Side-chain changes in a minibinder against an archaeal DUF211 protein

A histidine on a β-strand, with a leucine and acidic residues nearby, marks the binding site on the target, a DUF211 domain-containing protein from Archaea. All structures and binding effects described here are computed, and none is measured.

Target sequence: MAKILKIVLDILKPSEKLSSSDLVSMLVDVKGTDIVDLKVDEVDKKVETVSVVIEGSDLDLQKIQDVIAKSGASLHSIDQIKAKGNQENV

Starting binder, 64 residues: MSFERYLFIAQLLREMSAEEFIALHRAIVNGDTSNLSPEAREILAKYGPALKEYFAARKRRRRQ

The binder's second helix lies against target Leu12, Pro14, Val47 and His76, while its third helix presents basic side chains to target Asp10, Glu42 and Asp79. Each step applies one or more swaps to the parent sequence, meaning the best design up to that point. Swapped residues always belong to the binder.

Step 1. F21I replaces a helix 2 phenylalanine that rests on target Leu12 and Val47. Given this swap, the binder is predicted to bind better. Ile21 keeps Val47 and trades Leu12 for Lys46, while binder Ala18 gains target Pro14 and binder Arg26 stops packing on target Ala69. The smaller side chain may let the start of the helix settle closer. F21I is carried forward.

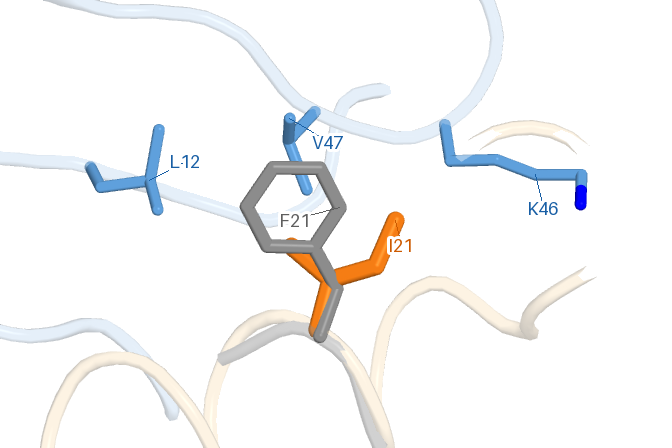
F21I beside target Leu12, Lys46 and Val47, with the old side chain gray, the new one orange and target residues blue. Throughout, dashed lines are the polar contacts of just the one model drawn; the text counts only contacts that most of the models share.

Step 2. R26Q/K59R alters two polar contacts. Arg26, in helix 2, hydrogen-bonds to the backbone of target Ala69 and Ala73. Lys59, in helix 3, pairs with target Asp10 and Asp79, lies against His76 and hydrogen-bonds to Ser77. Predicted affinity declines sharply. Gln26 only packs on target Ser74, and although Arg59 retains the lysine's partners, binder Arg58 and Arg61 lose their salt bridges to target Glu42. Either swap could contribute, and both are dropped.

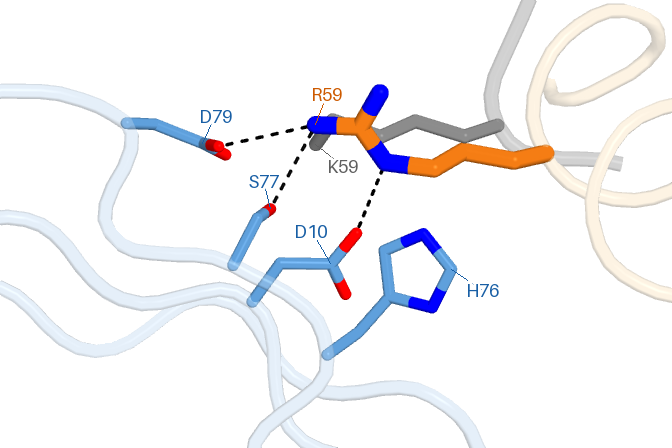
K59R with target Asp10, His76, Ser77 and Asp79.

Step 3. I22L/R26K makes two conservative swaps in helix 2, where Ile22 contacts target Leu12, Lys13, Pro14 and Val47, and Arg26 bonds to the target backbone. Of the two designs, the parent sequence is the better predicted binder. Leu22 misses Val47, and Lys26 rests on target Ser74 without the backbone bonds. Shape may matter beyond hydrophobicity and charge, though the two effects cannot be separated.

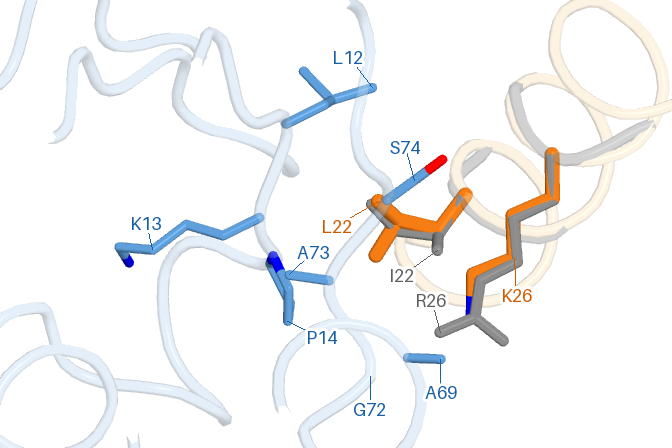
I22L/R26K with target Leu12, Lys13, Pro14, Ala69, Ala73 and Ser74.

Step 4. E15Q neutralizes a helix 1 glutamate that only grazes target Lys46. The resulting complex is expected to be about as tight as before. Gln15 is equally peripheral, suggesting that this charge contributes little. The salt bridge from binder Arg61 to target Glu42 disappears without evident cost. The parent sequence stands.

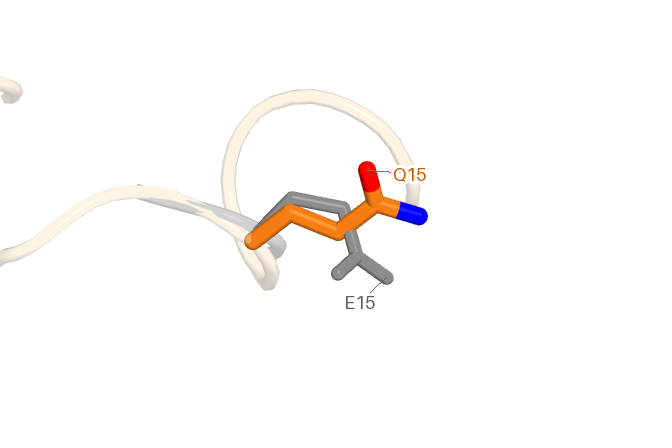
E15Q, with no target residue near enough to draw.

Step 5. E15D shortens the same glutamate at the fringe of target Lys46 and keeps its charge. The prediction is parity. Asp15 remains marginal, and binder Arg26 regains packing on target Ala69. Position 15 seems too remote for these differences to matter, and Glu15 stays.

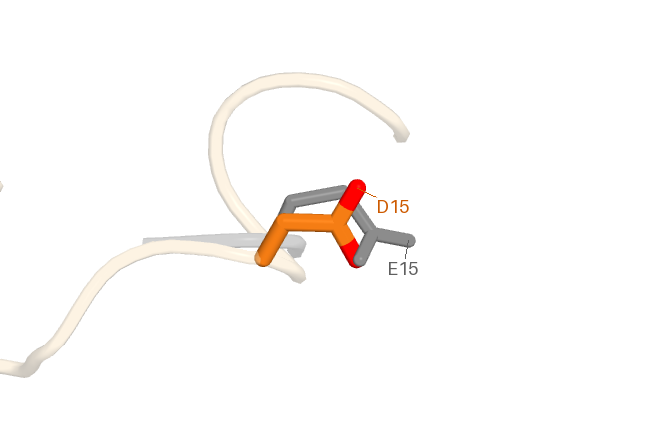
E15D, with no target residue in drawing range.

Step 6. F55Q puts a polar side chain in place of a helix 3 ring that lightly brushes target Leu12 and His76. The binder is expected to bind no differently. Gln55 skims only His76. Binder Arg58 and Lys59 lose hydrogen bonds to target Thr49 and Ser77, respectively, while binder Arg62 gains packing on target Glu42. The phenylalanine probably buries too little surface to be missed. The swap is not kept.

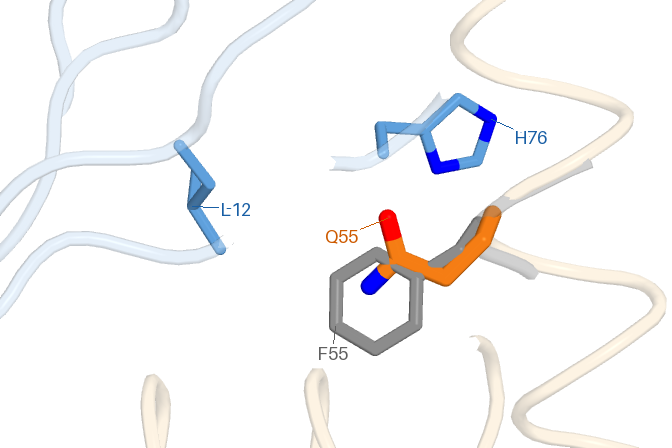
F55Q with target Leu12 and His76.

Step 7. R26F substitutes an aromatic ring for the arginine that bonds to the backbone of target Ala69 and Ala73. Predicted affinity declines. Those bonds vanish, leaving a main-chain hydrogen bond with target Ser74, and binder Ile22 picks up target Ala73. A ring with no hydrogen-bond donor probably suits this patch of exposed backbone poorly. Arg26 is retained.

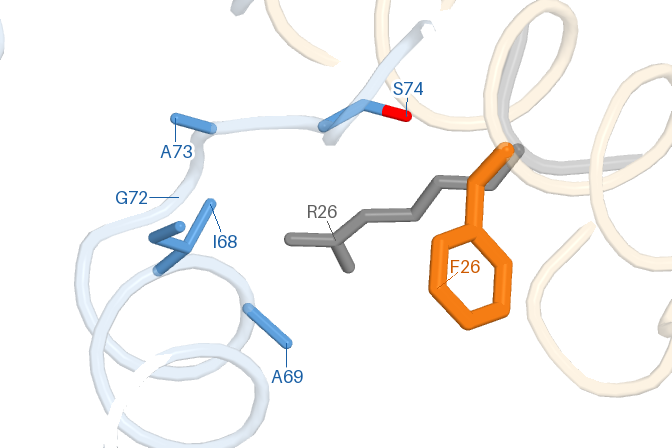
R26F with target Ile68, Ala69, Gly72, Ala73 and Ser74.

Step 8. K59R, now alone, enlarges the lysine that engages target Asp10, Asp79, His76 and Ser77. The parent sequence is predicted to be the better binder. Arg59 keeps the aspartates and His76 but loses the Ser77 bond, and binder Arg58 again parts from target Glu42. Since the Ser77 bond survives in step 2, the common thread may be a bulky guanidinium group disturbing neighboring salt bridges. Lys59 stays.

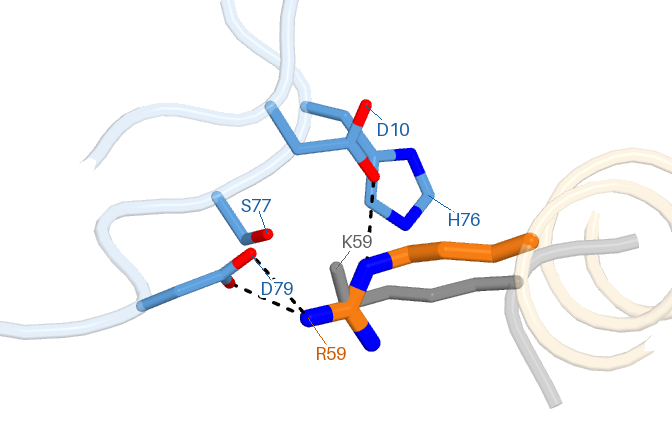
K59R beside target Asp10, His76, Ser77 and Asp79.

Step 9. E53Q removes a charge from a helix 3 position with no lasting target contact. The modelled complex is no tighter or looser. Gln53 also stays clear of the target, which probably explains the indifference, and the link from binder Arg61 to target Glu42 again seems dispensable. The swap is set aside.

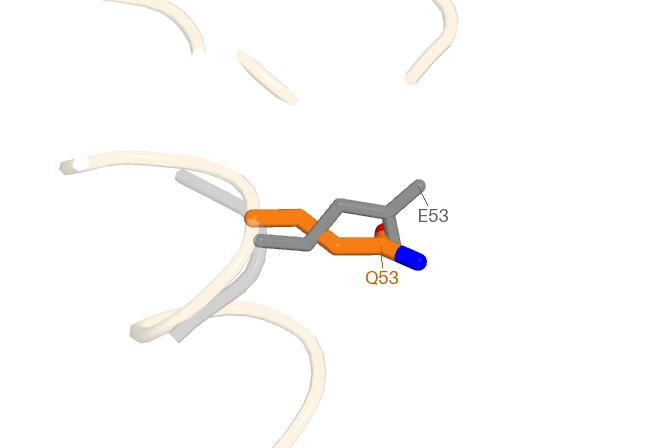
E53Q, with no target residue close enough to show.

Step 10. I28V/I43V trims a methyl group from isoleucines in helices 2 and 3, neither in steady contact with the target. The prediction is an affinity gain. The valines make no steady contact either, but binder Asn30 recovers a hydrogen bond to the backbone of target Leu75, while binder Arg61 releases target Glu42. Altered packing within the binder may reposition helix 2, although neither swap can be credited individually. Both join the parent sequence.

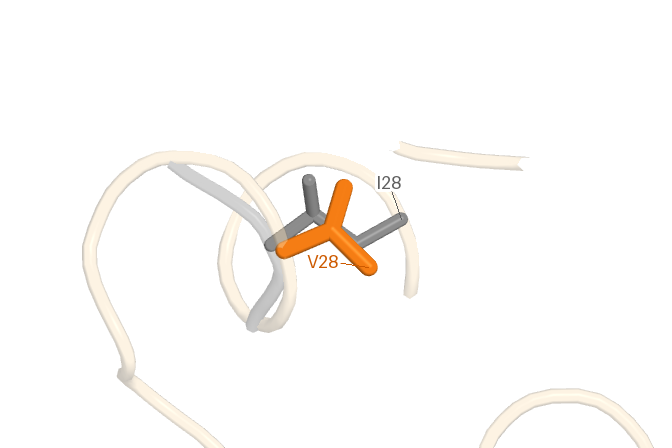
I28V, with no target residue near enough to draw.

Step 11. F55W enlarges the helix 3 ring, which in the current parent sequence lies against target Leu12. With tryptophan here, the binder is predicted to bind better. Trp55 also packs on Leu12, and binder Arg58 loses its hydrogen bond to target Thr49. The contacts alone do not explain the gain. The broader indole may cover the leucine enough to add something that phenylalanine and glutamine do not. F55W is carried forward.

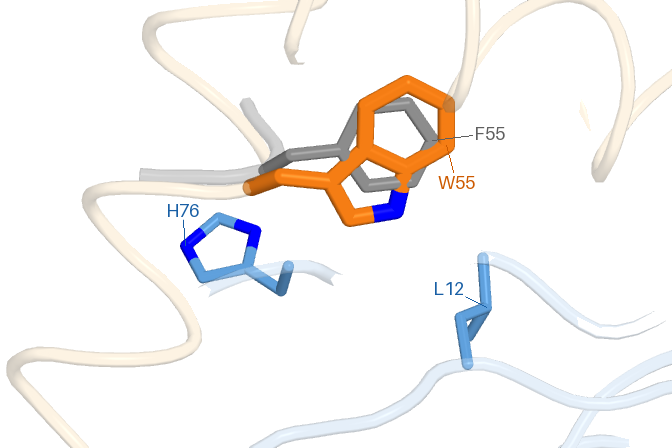
F55W with target Leu12 and His76.

Step 12. A56L extends a helix 3 alanine that just reaches target His76. Predicted affinity holds steady. Leu56 finds no consistent partner on the target, so its extra hydrophobic surface apparently goes unused. Ala56 remains.

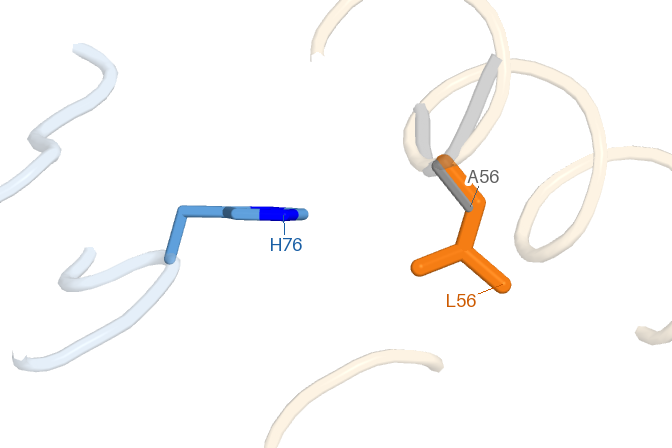
A56L near target His76.

Step 13. I22V/R58F shortens the isoleucine on target Leu12, Lys13, Pro14 and Val47, and replaces the helix 3 arginine now paired with target Glu42 and Asp44. The parent sequence is by far the better predicted binder. Val22 keeps only Lys13 and shifts toward Ala73 and Ser74, while Phe58 rests on Thr49 with no salt bridge. Binder Trp55 leaves target Leu12, and binder Arg62 switches its salt bridge from target Glu42 to Asp41. Uncovering the leucine and losing charge pairing could both be costly. Neither swap is kept.

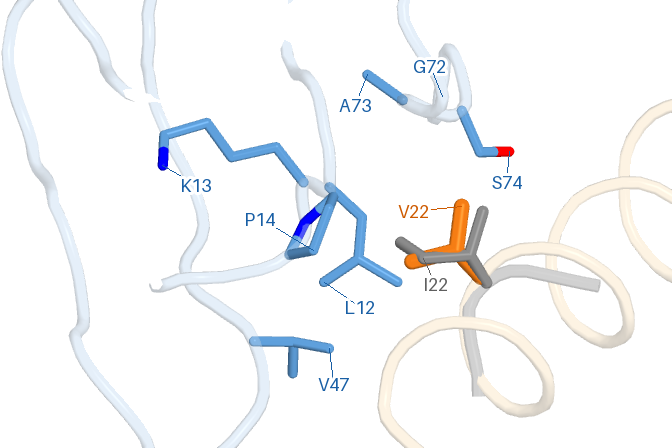
I22V with target Leu12, Lys13, Pro14, Val47, Ala73 and Ser74.

Step 14. A18P places proline at the start of helix 2, where alanine touches target Pro14 and Lys46. The complex is computed to be about as tight as before. Pro18 retains only Lys46, and binder Ile22 adds target Ala73. Proline is often tolerated in a helix's first turn, which may apply here. The parent sequence is unchanged.

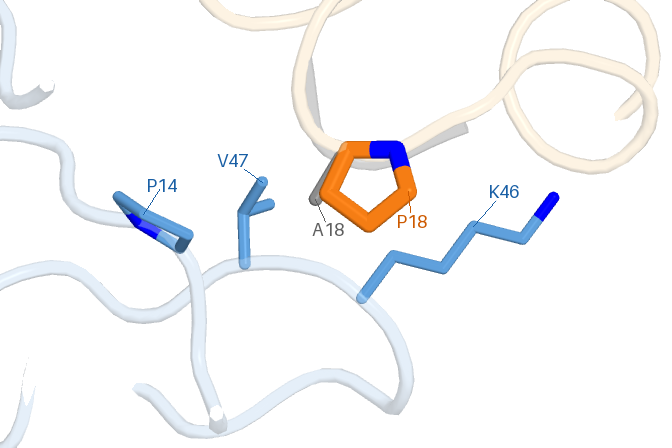
A18P with target Pro14, Lys46 and Val47.

Step 15. A50L adds bulk at a helix 3 position that has no regular contact with the target. Affinity is predicted to be on a par with that of the parent sequence. Leu50 likewise finds no partner, presumably because it lies outside the interface. The swap is dropped.

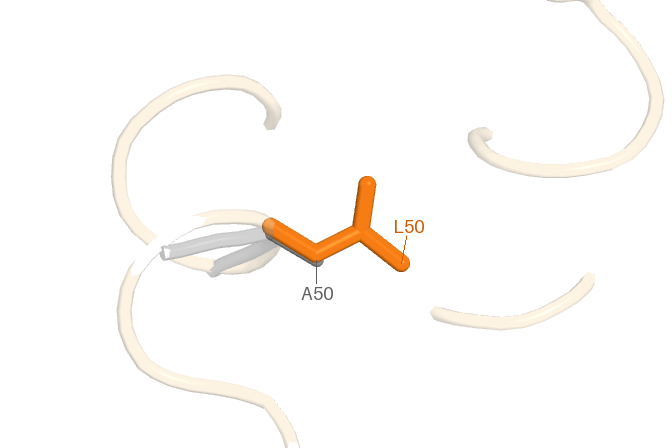
A50L, with no target residue in drawing range.

Step 16. I22R/K59H changes both the isoleucine over target Leu12, Lys13, Pro14 and Val47 and the lysine between target Asp10 and Asp79. The binder is expected to bind much worse. The variant cannot be placed reliably on the target, so its contacts are unknown. Arginine would bring charge onto a largely nonpolar patch, and the shorter, mostly neutral histidine would pair poorly with the aspartates, but either explanation is conjecture. Both swaps are discarded.

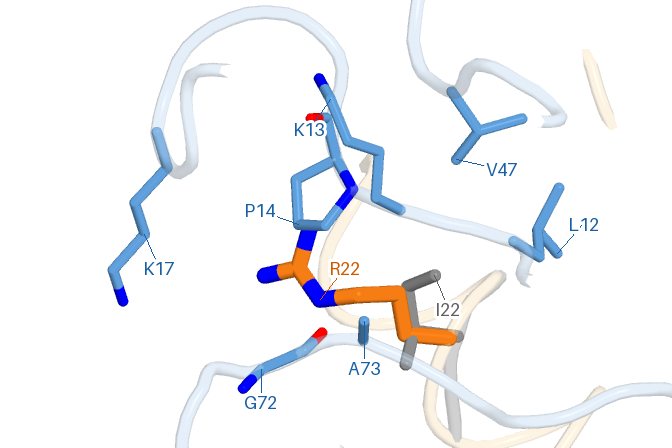
I22R, with the variant laid onto the earlier design's pose, beside target Leu12, Lys13, Pro14, Lys17 and Val47.

Step 17. R14F/R26Q replaces Arg14 in helix 1, whose main chain bonds to target Lys46, and Arg26, which bonds to the backbone of target Ala69 and Ala73 and packs on Ala69 and Ser74. Predicted affinity is essentially unchanged. Phe14 preserves the main-chain bond, which needs no particular side chain. Gln26 packs on and hydrogen-bonds to Ser74, and binder Ile22 gains target Ala73. These contacts may substitute for the arginine's, although compensation by Phe14 cannot be excluded. The parent sequence stands.

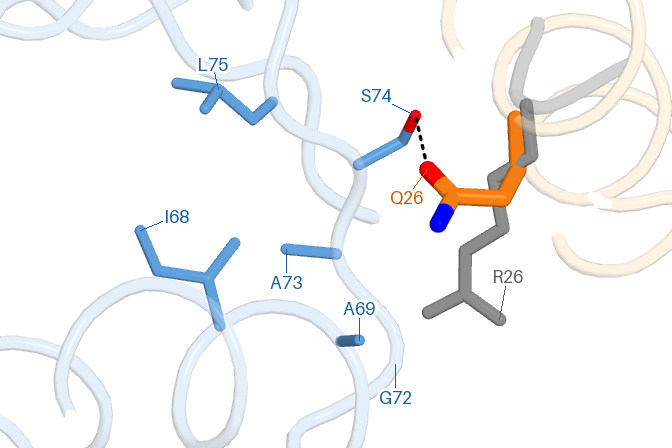
R26Q with target Ala69, Gly72, Ala73, Ser74 and Leu75.

Step 18. I22V/R58A again shortens the isoleucine on the target's Leu12 patch, this time truncating the arginine that pairs with target Glu42 and Asp44. The better predicted binder is the parent sequence. Val22 loses Leu12 and Val47 and moves toward Ala73 and Ser74, and binder Arg26 loses target Ala69. Ala58 scarcely reaches Glu42, which binder Arg61 takes up. The decline is smaller than in step 13, suggesting that alanine is less disruptive than phenylalanine beside Val22. The valine's own effect remains unresolved, and neither swap is kept.

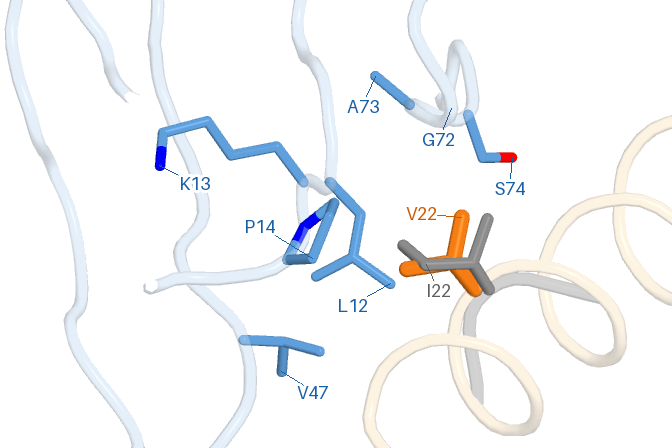
I22V beside target Leu12, Lys13, Pro14, Val47, Ala73 and Ser74.

Step 19. A18F puts a large ring where alanine meets target Pro14 and Lys46. The complex is predicted to be no different in strength. Phe18 keeps both partners and adds Lys17, but binder Glu19 loses its salt bridge to that lysine. The gain and loss may cancel, and Ala18 is retained.

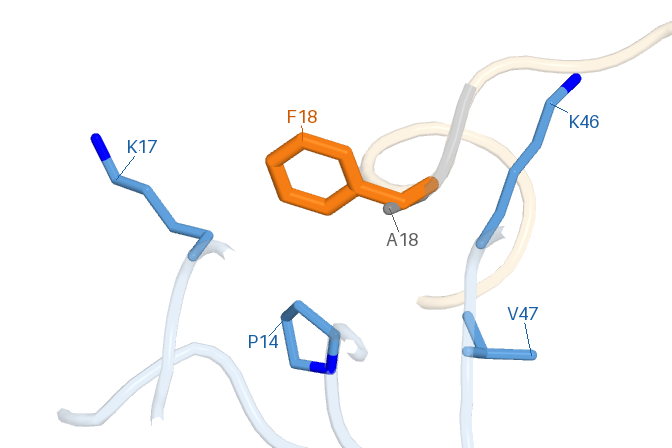
A18F with target Pro14, Lys17, Lys46 and Val47.

The best design overall is the one from step 11, carrying F21I/I28V/I43V/F55W. It is predicted to bind far better than the starting binder, and its interface is modelled with confidence.

Final binder: MSFERYLFIAQLLREMSAEEIIALHRAVVNGDTSNLSPEAREVLAKYGPALKEYWAARKRRRRQ

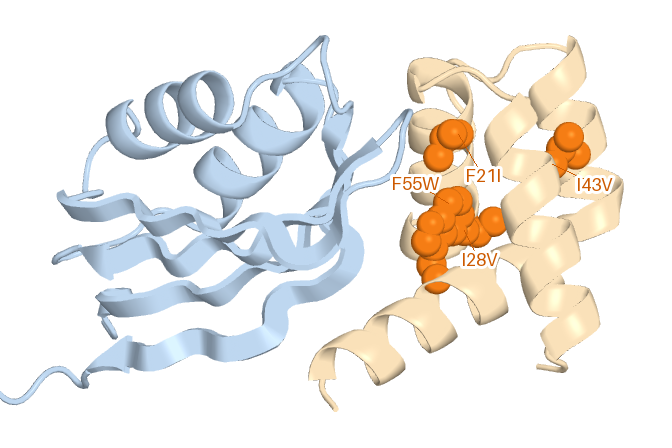
The final complex, with the target pale blue, the binder pale orange and side chains that differ from the start as orange spheres.

The predictions favor close nonpolar coverage of target Leu12, Pro14 and Val47, supplied by binder Ile21, Ile22 and Trp55. Isoleucine is preferred to phenylalanine at 21, and tryptophan to phenylalanine at 55. Every variant replacing Ile22 has lower predicted affinity, though each carries a second swap. Behind the interface, valines at 28 and 43 are favored as a pair.

Around this patch, the predictions favor polar partners. Binder His25 hydrogen-bonds to target Ser74 and His76, and binder Asn30 to the backbone of target Leu75, although neither is varied here. Position 26 appears to want a hydrogen-bonding side chain, either arginine or possibly glutamine. The target's Asp10, Glu42, Asp44 and Asp79 are met by binder Arg58, Lys59, Arg62 and Arg63, with lysine specifically preferred to arginine at 59.

The swaps the predictions disfavor are phenylalanine at 26, arginine at 59 and, less certainly, replacements of Ile22 or Arg58. Those tried at 15, 18, 50, 53 and 56 make little predicted difference.